# A minibinder on the strand and helix of a CinA domain

The surface covered by this binder had two parts: a β-strand whose backbone was available for pairing, and an α-helix lying beside it. Both belonged to a CinA C-terminal domain-containing protein from Chloroflexineae, and the binder was a miniprotein of 63 residues.

Target sequence: MIPSDLAERITAIHAAPHRLVLAFAGAGSVGLAWLHAIAGSSRTVLEAIDAYSTRSRLSLTGDLNAPAVSAETAQAMAAWAYRRAQALCDGEWPLLGVGLTAAIITDRERRGADHAFLAISSATGIETGHLTLNRAGQHRLDQEIQISRWLIDEIARACGIPS

Starting binder: MDLEDYKDQNLKLVEEVESKDKDGNKKTRKVYYLYDEDGKIILVIEEYRDKDGIILRFKPIPQ

The predicted pose of the binder on its target:
């Protein structure tokens, strides 16, 4: 089930005039599920894409000289999502393009950080974030939830909703 | 109150965010868990830092 504090935030997001496209890879699927679990999501979410495979991601970003999990990739995904939102929306609504790429706990141990990069593109510019997680004592789902809560919080902030 | 009040206790950094707004202003948020002797979380502390200073918030313990 969805935590009540999070449900209240998502209700506020759906009440805001903003429309968004979300492109994500590696994490964020729970965040999308939470958005859809609250009534009004059809106003907020124009389109979402899980750009999980390399070919899927490159179809959005083009050939980047950047790692799949990086600030550059998140920004390219957000730029794609913003242009997509412009193409899908018929009105004068405030639009957001949201890009999220992450590396979290796998079934094998991997070197490198557990982290996510987020970018939100709008008519006024681009905002970015880099979240780092401590994997000690955590399962993959814990990290997915942490990243998804962050995703919702940043969307809410971009919609002008107080924290 | 600040994090120095907890320096001799089992305080662990579990999450860190660095962010930049559209004007280039940088901010950080850190989340710490305080553990008792049995490994139970007894406090959650969020530290927010920007150009104006540092603010601490205490959050509900996760279930």
């Amino acid at each position: 089930m969805i935590p009540s504090d999070l449900a209240e935030r998502i209700t506020a997001i759906h009440a805001a005039p903003h429309r968004l496209v979300l492109a994500f890879a590696g994490a964020g699927s729970v965040g999308l599920a939470w958005l859809h679990a609250i009534a009004g999501s059809s106003r907020t979410v124009l389109e979402a894409i899980d750009a999980y495979s390399t070919r899927s991601r490159l179809s959005l970003t083009g050939d980047l000289n950047a790692p799949a999990v990086s600030a550059e990739t998140a920004q390219a995904m957000a730029a794609w999502a913003y242009r997509r939102a412009q193409a899908l929306c018929d009105g004068e609504w405030p639009l957001l393009g949201v890009g999220l790429t992450a590396a979290i706990i796998t079934d094998r141990e991997r070197r490198g950080a557990d982290h996510a990069f987020l970018a939100i593109s709008s008519a006024t510019g681009i905002e970015t974030g880099h979240l780092t997680l401590n994997r000690a004592g955590q399962h993959r789902l814990d990290q997915e939830i942490q990243i998804s809560r962050w995703l919702i919080d940043e969307i809410a902030r971009a919609c002008g909703i107080p924290s | 109150m600040d994090l120095e009040d907890y320096k001799d206790q089992n305080l662990k950094l579990v999450e860190e965010v660095e962010s930049k707004d559209k004007d280039g202003n940088k901010k950080t948020r850190k989340v710490y868990y305080l553990y008792d002797e049995d490994g139970k979380i007894i406090l959650v502390i969020e530290e927010y830092r920007d150009k104006d200073g540092i603010i601490l918030r205490f959050k509900p313990i996760p279930q």

All the structures were modelled, and every effect on binding came from a calculation on the interface, with no experiment behind it.

The target's strand ran through Thr128, His130, Leu131, Thr132 and Leu133 to Asn134, and its helix presented Gln146, Trp150, Asp153, Glu154 and Arg157. Here, any residue numbered above 100 is the target's, and the lower numbers are the binder's. The binder laid its first strand along the target's, with backbone hydrogen bonds from positions 13, 14, 16, 18 and 20. Each mutant was made from the best design so far, the incumbent, and compared with it.

## The paired strand and its surroundings

We began with p.Lys22Ala, in the loop after the binder's first strand, where lysine rested against Thr124, Gly125 and Glu127. Predicted affinity was about the same. Alanine kept only the contact with Gly125, suggesting that the long side chain had contributed little. The starting design remained the incumbent.

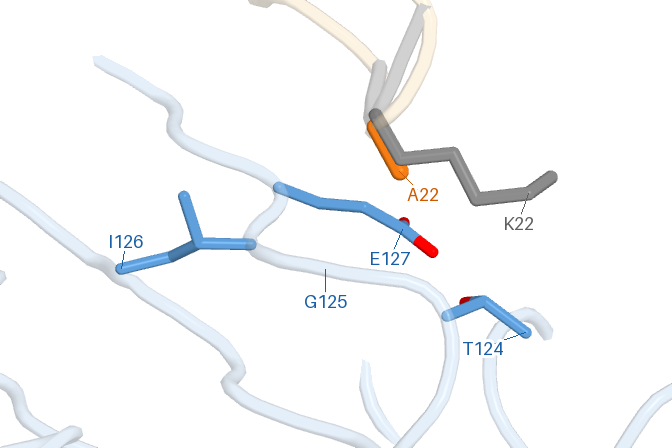
The p.Lys22Ala site beside target residues Thr124 to Glu127, with the old side chain gray, the new one orange and the target's residues blue. Throughout, dashed lines are the polar contacts of just the one model drawn; only those that persist from model to model count as bonds in the text.

The change p.Arg57His lay on the binder's fourth strand, where arginine had no lasting contact with the target. It left predicted affinity essentially unchanged. Histidine made no lasting contact either, so the position seemed peripheral.

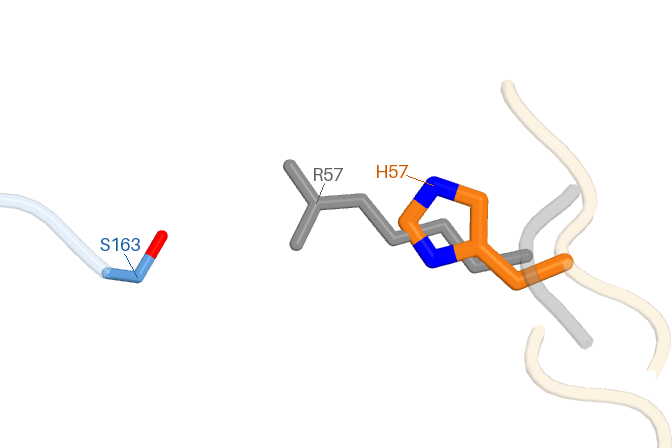
The p.Arg57His site, with the target's Ser163.

With p.Leu13Ser we returned to the first strand, where the leucine's backbone hydrogen-bonded to Asn134. Predicted affinity was much lower, and the mutant could not be placed reliably on the target. The contacts did not explain this, since serine has the same backbone groups. Perhaps the leucine helped hold the binder's own strand in shape.

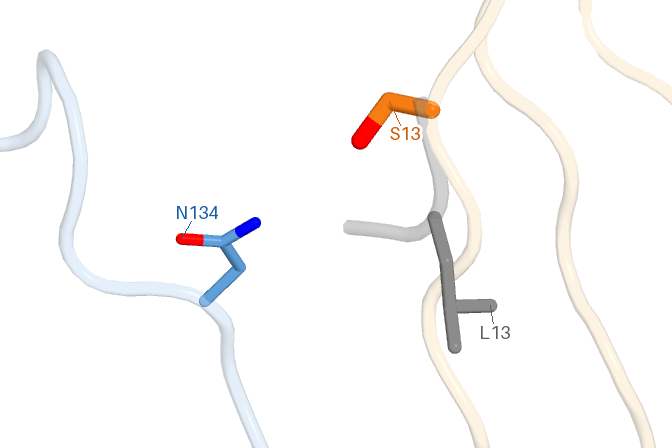
The p.Leu13Ser mutant laid onto the incumbent's pose, near Asn134.

The next mutant combined p.Glu15Arg, p.Glu18Ala, p.Lys20Phe and p.Arg29Gln. Glu15 had lain against Leu131 and Leu133 and hydrogen-bonded to Gln146. Glu18 and Lys20 had paired with the backbone of His130 and Thr128, while Arg29, on the second strand, grazed Trp150. Predicted affinity hardly moved. Yet the binder took a different pose, in which none of the four new residues held a contact. This tie therefore said little about the original site, and the mutant was set aside.

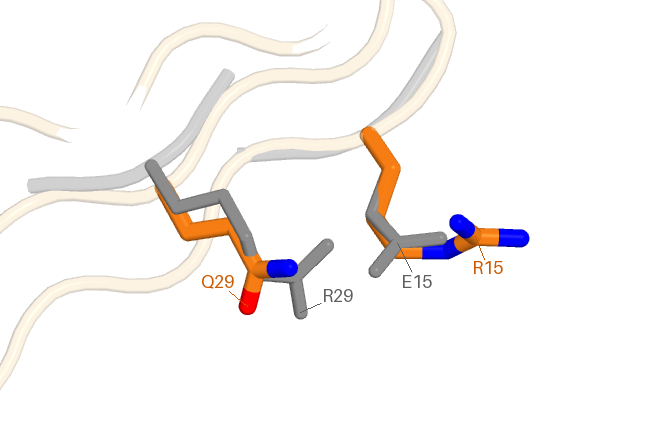
The p.Glu15Arg and p.Arg29Gln sites, with the old binder laid onto the new pose and no target residue near enough to draw.

Then came p.Lys20His alone, at the residue paired with Thr128. There was no appreciable difference in predicted affinity. Histidine kept that hydrogen bond, which ran between backbones and apparently did not need a lysine.

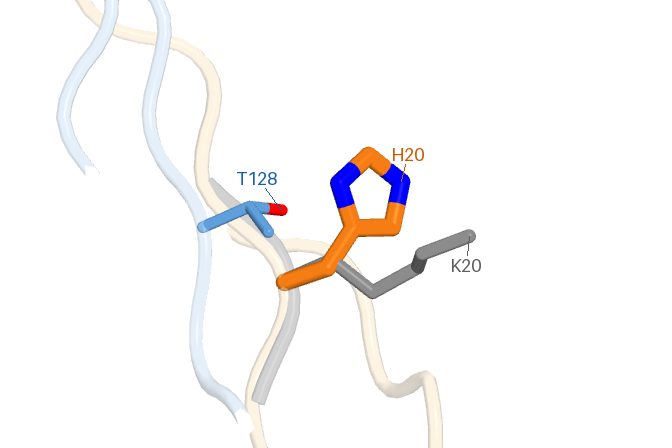
The p.Lys20His site opposite Thr128.

Another mutant carried p.Glu16Pro, p.Glu18Val, p.Ser19Gly and p.Asp21Tyr. The two glutamates had paired with the backbone of Thr132 and His130. Ser19 had lightly touched Thr128 and Gly129, and Asp21 had brushed Ile126 and Glu127. Predicted affinity was far lower, and no dependable pose emerged. Proline lacks the amide hydrogen used in strand pairing, and glycine loosens a strand, so both were plausible causes, although neither was tested alone.

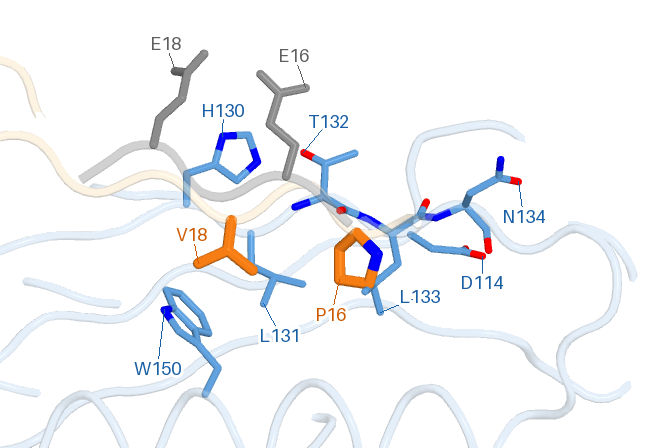
The p.Glu16Pro and p.Glu18Val sites, laid onto the incumbent's pose beside His130 to Asn134, with Asp114 and Trp150.

## Where strand meets helix

The change p.Glu15Ile replaced the glutamate that lay on Leu131 and Leu133 and hydrogen-bonded to Gln146. This mutant had higher predicted affinity and became the incumbent. Isoleucine gave up the hydrogen bond but packed against all three residues. A nonpolar side chain probably suited the two leucines better than a carboxylate, which is costly to strip of water, and β-branched residues also sit comfortably in strands.

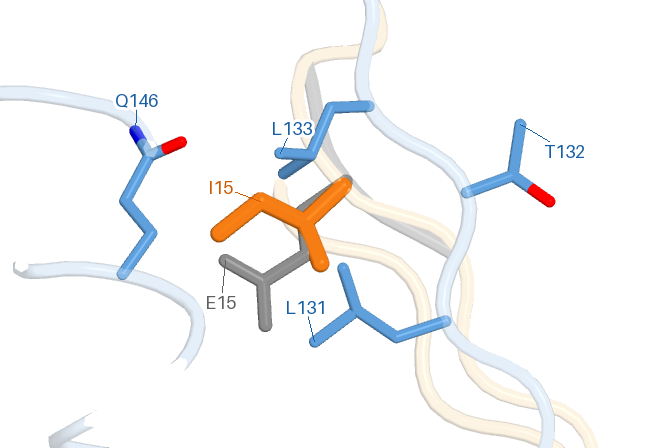
The p.Glu15Ile site among Leu131, Thr132, Leu133 and Gln146.

On that background, p.Glu18Asp shortened the residue paired with His130. Predicted affinity stayed level. The backbone hydrogen bond survived, and the length of the acidic side chain seemed to matter little.

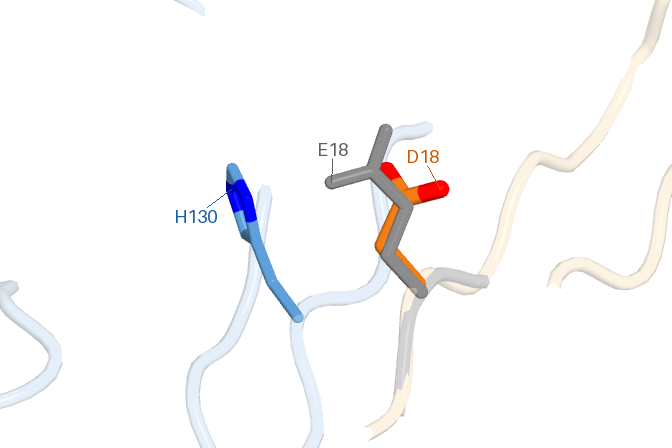
The p.Glu18Asp site opposite His130.

In p.Lys20Leu, a leucine replaced the lysine whose backbone bonded to Thr128. The result was a much lower predicted affinity. The pose shifted, position 20 lost its hold on the target, and Lys22 came away from Thr124 and Gly125. That end of the binder appeared to have loosened, but the contacts did not reveal why leucine should do this when histidine had not.

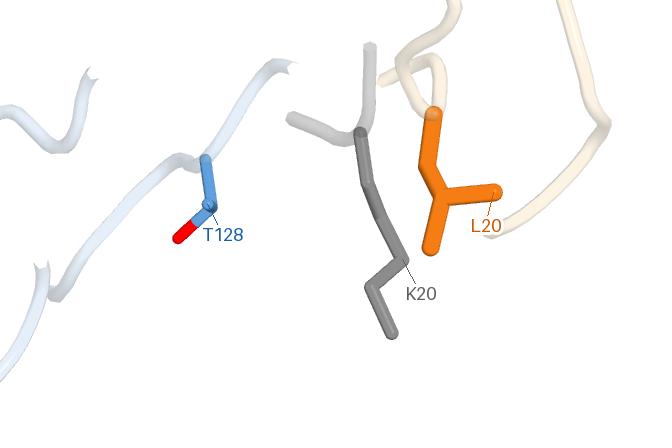
The p.Lys20Leu site, with Thr128.

The change p.Lys27Arg was on the second strand, at a lysine with no persistent target contact. Predicted affinity was higher, and the incumbent now carried both Ile15 and Arg27. The arginine formed a salt bridge with Glu154 and packed against Arg157, despite their like charges. Elsewhere, the binder's Tyr33 gained a hydrogen bond to Gln146. The broad, flat guanidinium group can both pair with a carboxylate and lie against another arginine, which may be why it engaged the helix where lysine had not.

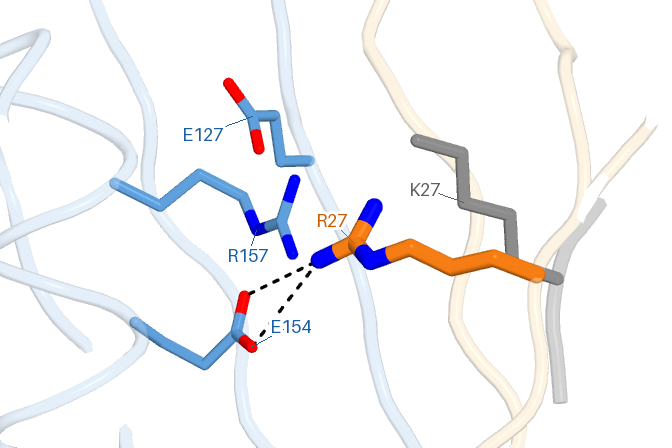
The p.Lys27Arg site, with Glu127, Glu154 and Arg157.

Next, p.Val17Ile added one carbon to the side chain that sat against Leu131 and Trp150. Predicted affinity was much as before. Isoleucine touched the same pair, and the binder's Arg29 gained a salt bridge with Asp153. The site evidently had room for the extra carbon, but the incumbent kept its valine.

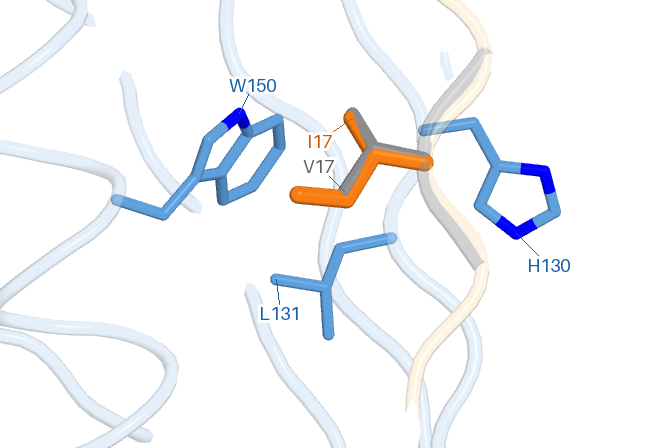
The p.Val17Ile site beside His130, Leu131 and Trp150.

One mutant brought together p.Ile15Ser, p.Ser19Leu, p.Lys20Thr and p.Arg27Gln. Ile15 had covered Leu131, Leu133 and Gln146, and Ser19 had skimmed Thr128 and Gly129. Lys20 had paired with Thr128, and Arg27 had engaged Glu154 and Arg157. Predicted affinity came out far lower.

Ser15 and Leu19 made only glancing contacts, Thr20 kept the backbone bond, and Gln27 no longer held the helix. Tyr33 lost its bond to Gln146. New links from Arg29 to Asp153 and from Arg57 to Ser163 did not compensate. The losses at positions 15 and 27 were the likeliest causes, though their shares could not be separated.

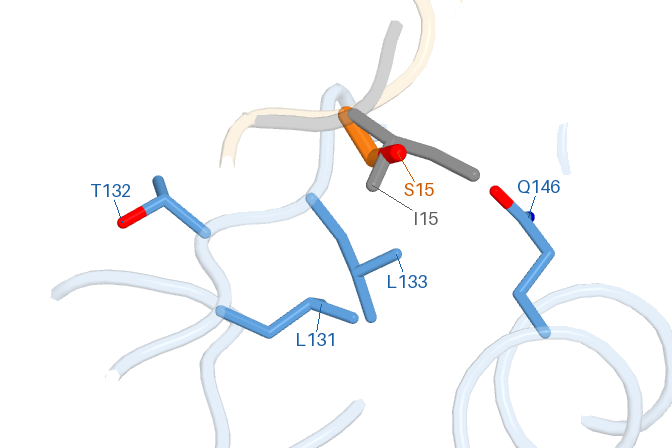
The p.Ile15Ser site, with Leu131, Thr132, Leu133 and Gln146.

A further combination joined p.Glu16Asn, p.Glu18Tyr, p.Arg27Met and p.Tyr33Arg. The glutamates had paired with Thr132 and His130, Arg27 had met Glu154 and Arg157, and Tyr33 had bonded to Gln146. Here too, predicted affinity was much lower. Asn16 and Tyr18 preserved the backbone pairing, but Met27 only brushed Arg157, and Arg33 found no steady partner. That pointed toward the lost helix contacts, without isolating any one change.

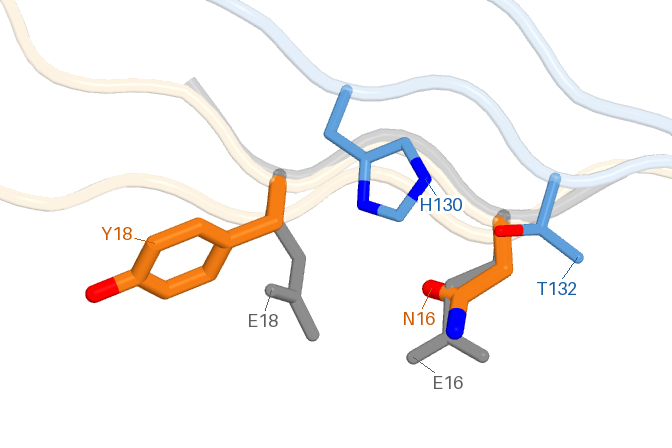
The p.Glu16Asn and p.Glu18Tyr sites opposite Thr132 and His130.

## Along the sheet and its adjoining loop

With p.Lys20Ile we revisited the residue paired with Thr128. Predicted affinity was comparable to the incumbent's, and the backbone bond stayed in place. Nonpolar character alone thus seemed unlikely to explain the leucine result. Isoleucine's branching may have suited the strand better, but unbranched-at-Cβ histidine had also been tolerated, and this background now included Arg27.

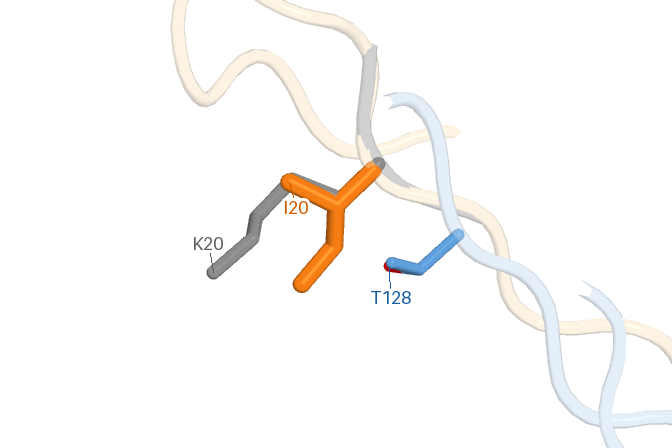
The p.Lys20Ile site opposite Thr128.

The change p.Lys22Pro altered the loop residue that was then resting on Thr124 and Gly125. It made no real difference to predicted affinity. Proline lay against Gly125, Ile126 and Glu127. The binder's Asp21 gained a salt bridge with Arg157 but came close to the like-charged Glu127, which in turn paired with Arg27. These rearrangements may have offset one another, and Lys22 was retained.

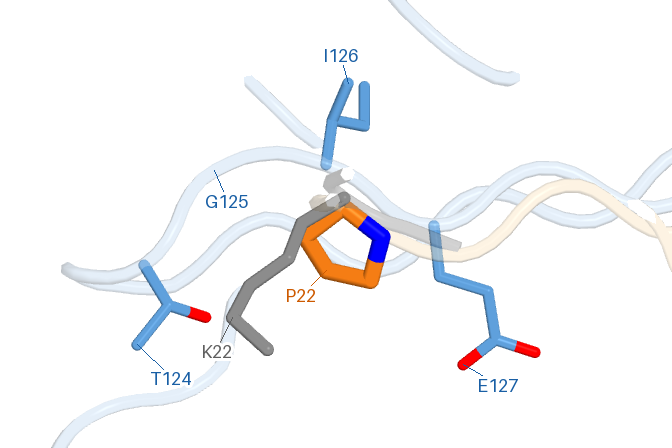
The p.Lys22Pro site beside Thr124, Gly125, Ile126 and Glu127.

In p.Arg29Glu, the charge was reversed on a residue that only grazed Leu131 and Trp150. Predicted affinity held about steady. Glutamate made no regular contact with the target, and there had probably been little to lose.

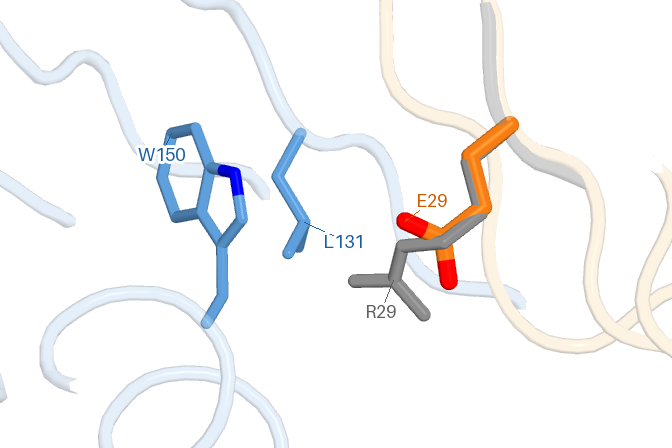
The p.Arg29Glu site, with Leu131 and Trp150.

The change p.Val17Phe put an aromatic ring where valine nestled against Leu131 and Trp150. Predicted affinity was far lower, and the model offered no convincing placement of the binder. Since isoleucine had fitted, the likely explanation was that a large, rigid ring exceeded the space between the target's strand and helix.

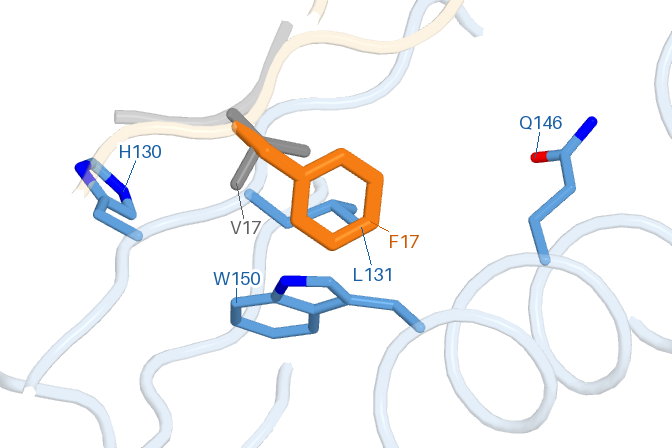
The p.Val17Phe mutant laid onto the incumbent's pose, near His130, Leu131, Gln146 and Trp150.

Next door, p.Glu16Leu removed the charge from the residue paired with Thr132. Predicted affinity remained similar. Leucine kept the backbone hydrogen bond, as asparagine had, consistent with a position that worked mainly through its main chain.

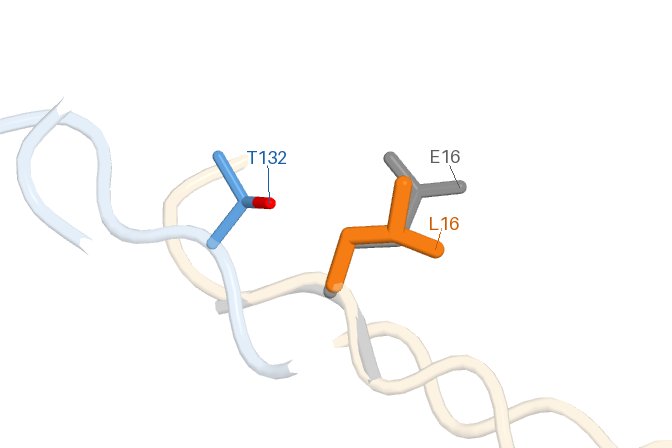
The p.Glu16Leu site opposite Thr132.

We then came to p.Val14Met, p.Val17Ile, p.Lys20Ile and p.Arg29Lys together. Val14 and Lys20 had paired with the backbone of Asn134 and Thr128. Val17 had sat against Leu131 and Trp150, which Arg29 touched only lightly. The combination had higher predicted affinity and replaced the incumbent.

Met14 kept its backbone bond and added packing against Asn134 and Gln138, while both isoleucines preserved the earlier contacts. Lys29 formed a salt bridge with Asp153, and Lys22 gained one with Glu127. Each isoleucine had been neutral alone, making Met14 and Lys29 attractive explanations. However, neither was tested separately, and the changes may have acted together.

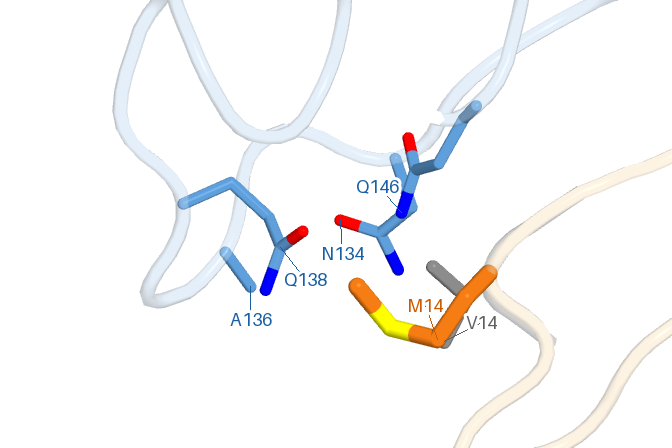
The p.Val14Met site, with Asn134, Ala136, Gln138 and Gln146.

## The whole interface

That mutant was the best design overall, with a confidently modelled interface and a predicted affinity far higher than the starting binder's. It carried p.Val14Met, p.Glu15Ile, p.Val17Ile, p.Lys20Ile, p.Lys27Arg and p.Arg29Lys.

Final binder: MDLEDYKDQNLKLMIEIESIDKDGNKRTKKVYYLYDEDGKIILVIEEYRDKDGIILRFKPIPQ

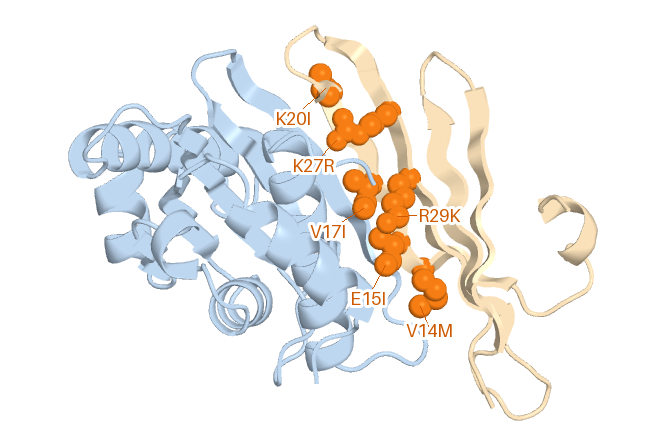
The final complex, with the target pale blue, the binder pale orange and the side chains that differ from the start as orange spheres.

For this target, the predictions favored an intact binder strand, paired through positions 14, 16, 18 and 20 with Asn134, Thr132, His130 and Thr128. Positions 16 and 18 tolerated other side chains, as did loop position 22. Between the paired residues, the preference was for compact nonpolar groups: isoleucine at 15 against Leu131 and Leu133, and valine or isoleucine at 17 against Leu131 and Trp150.

Toward the helix, the predictions favored arginine at 27, reaching Glu154 and Arg157, accompanied by Tyr33 bonding to Gln146. Methionine at 14 and lysine at 29 had support only as part of a combination, and a salt bridge to Asp153 had appeared earlier without any predicted gain.

The single changes to avoid were serine at 13, phenylalanine at 17 and leucine at 20. With less certainty, the predictions also argued against proline or glycine within the paired strand, and against giving up the packing at 15 or the arginine at 27.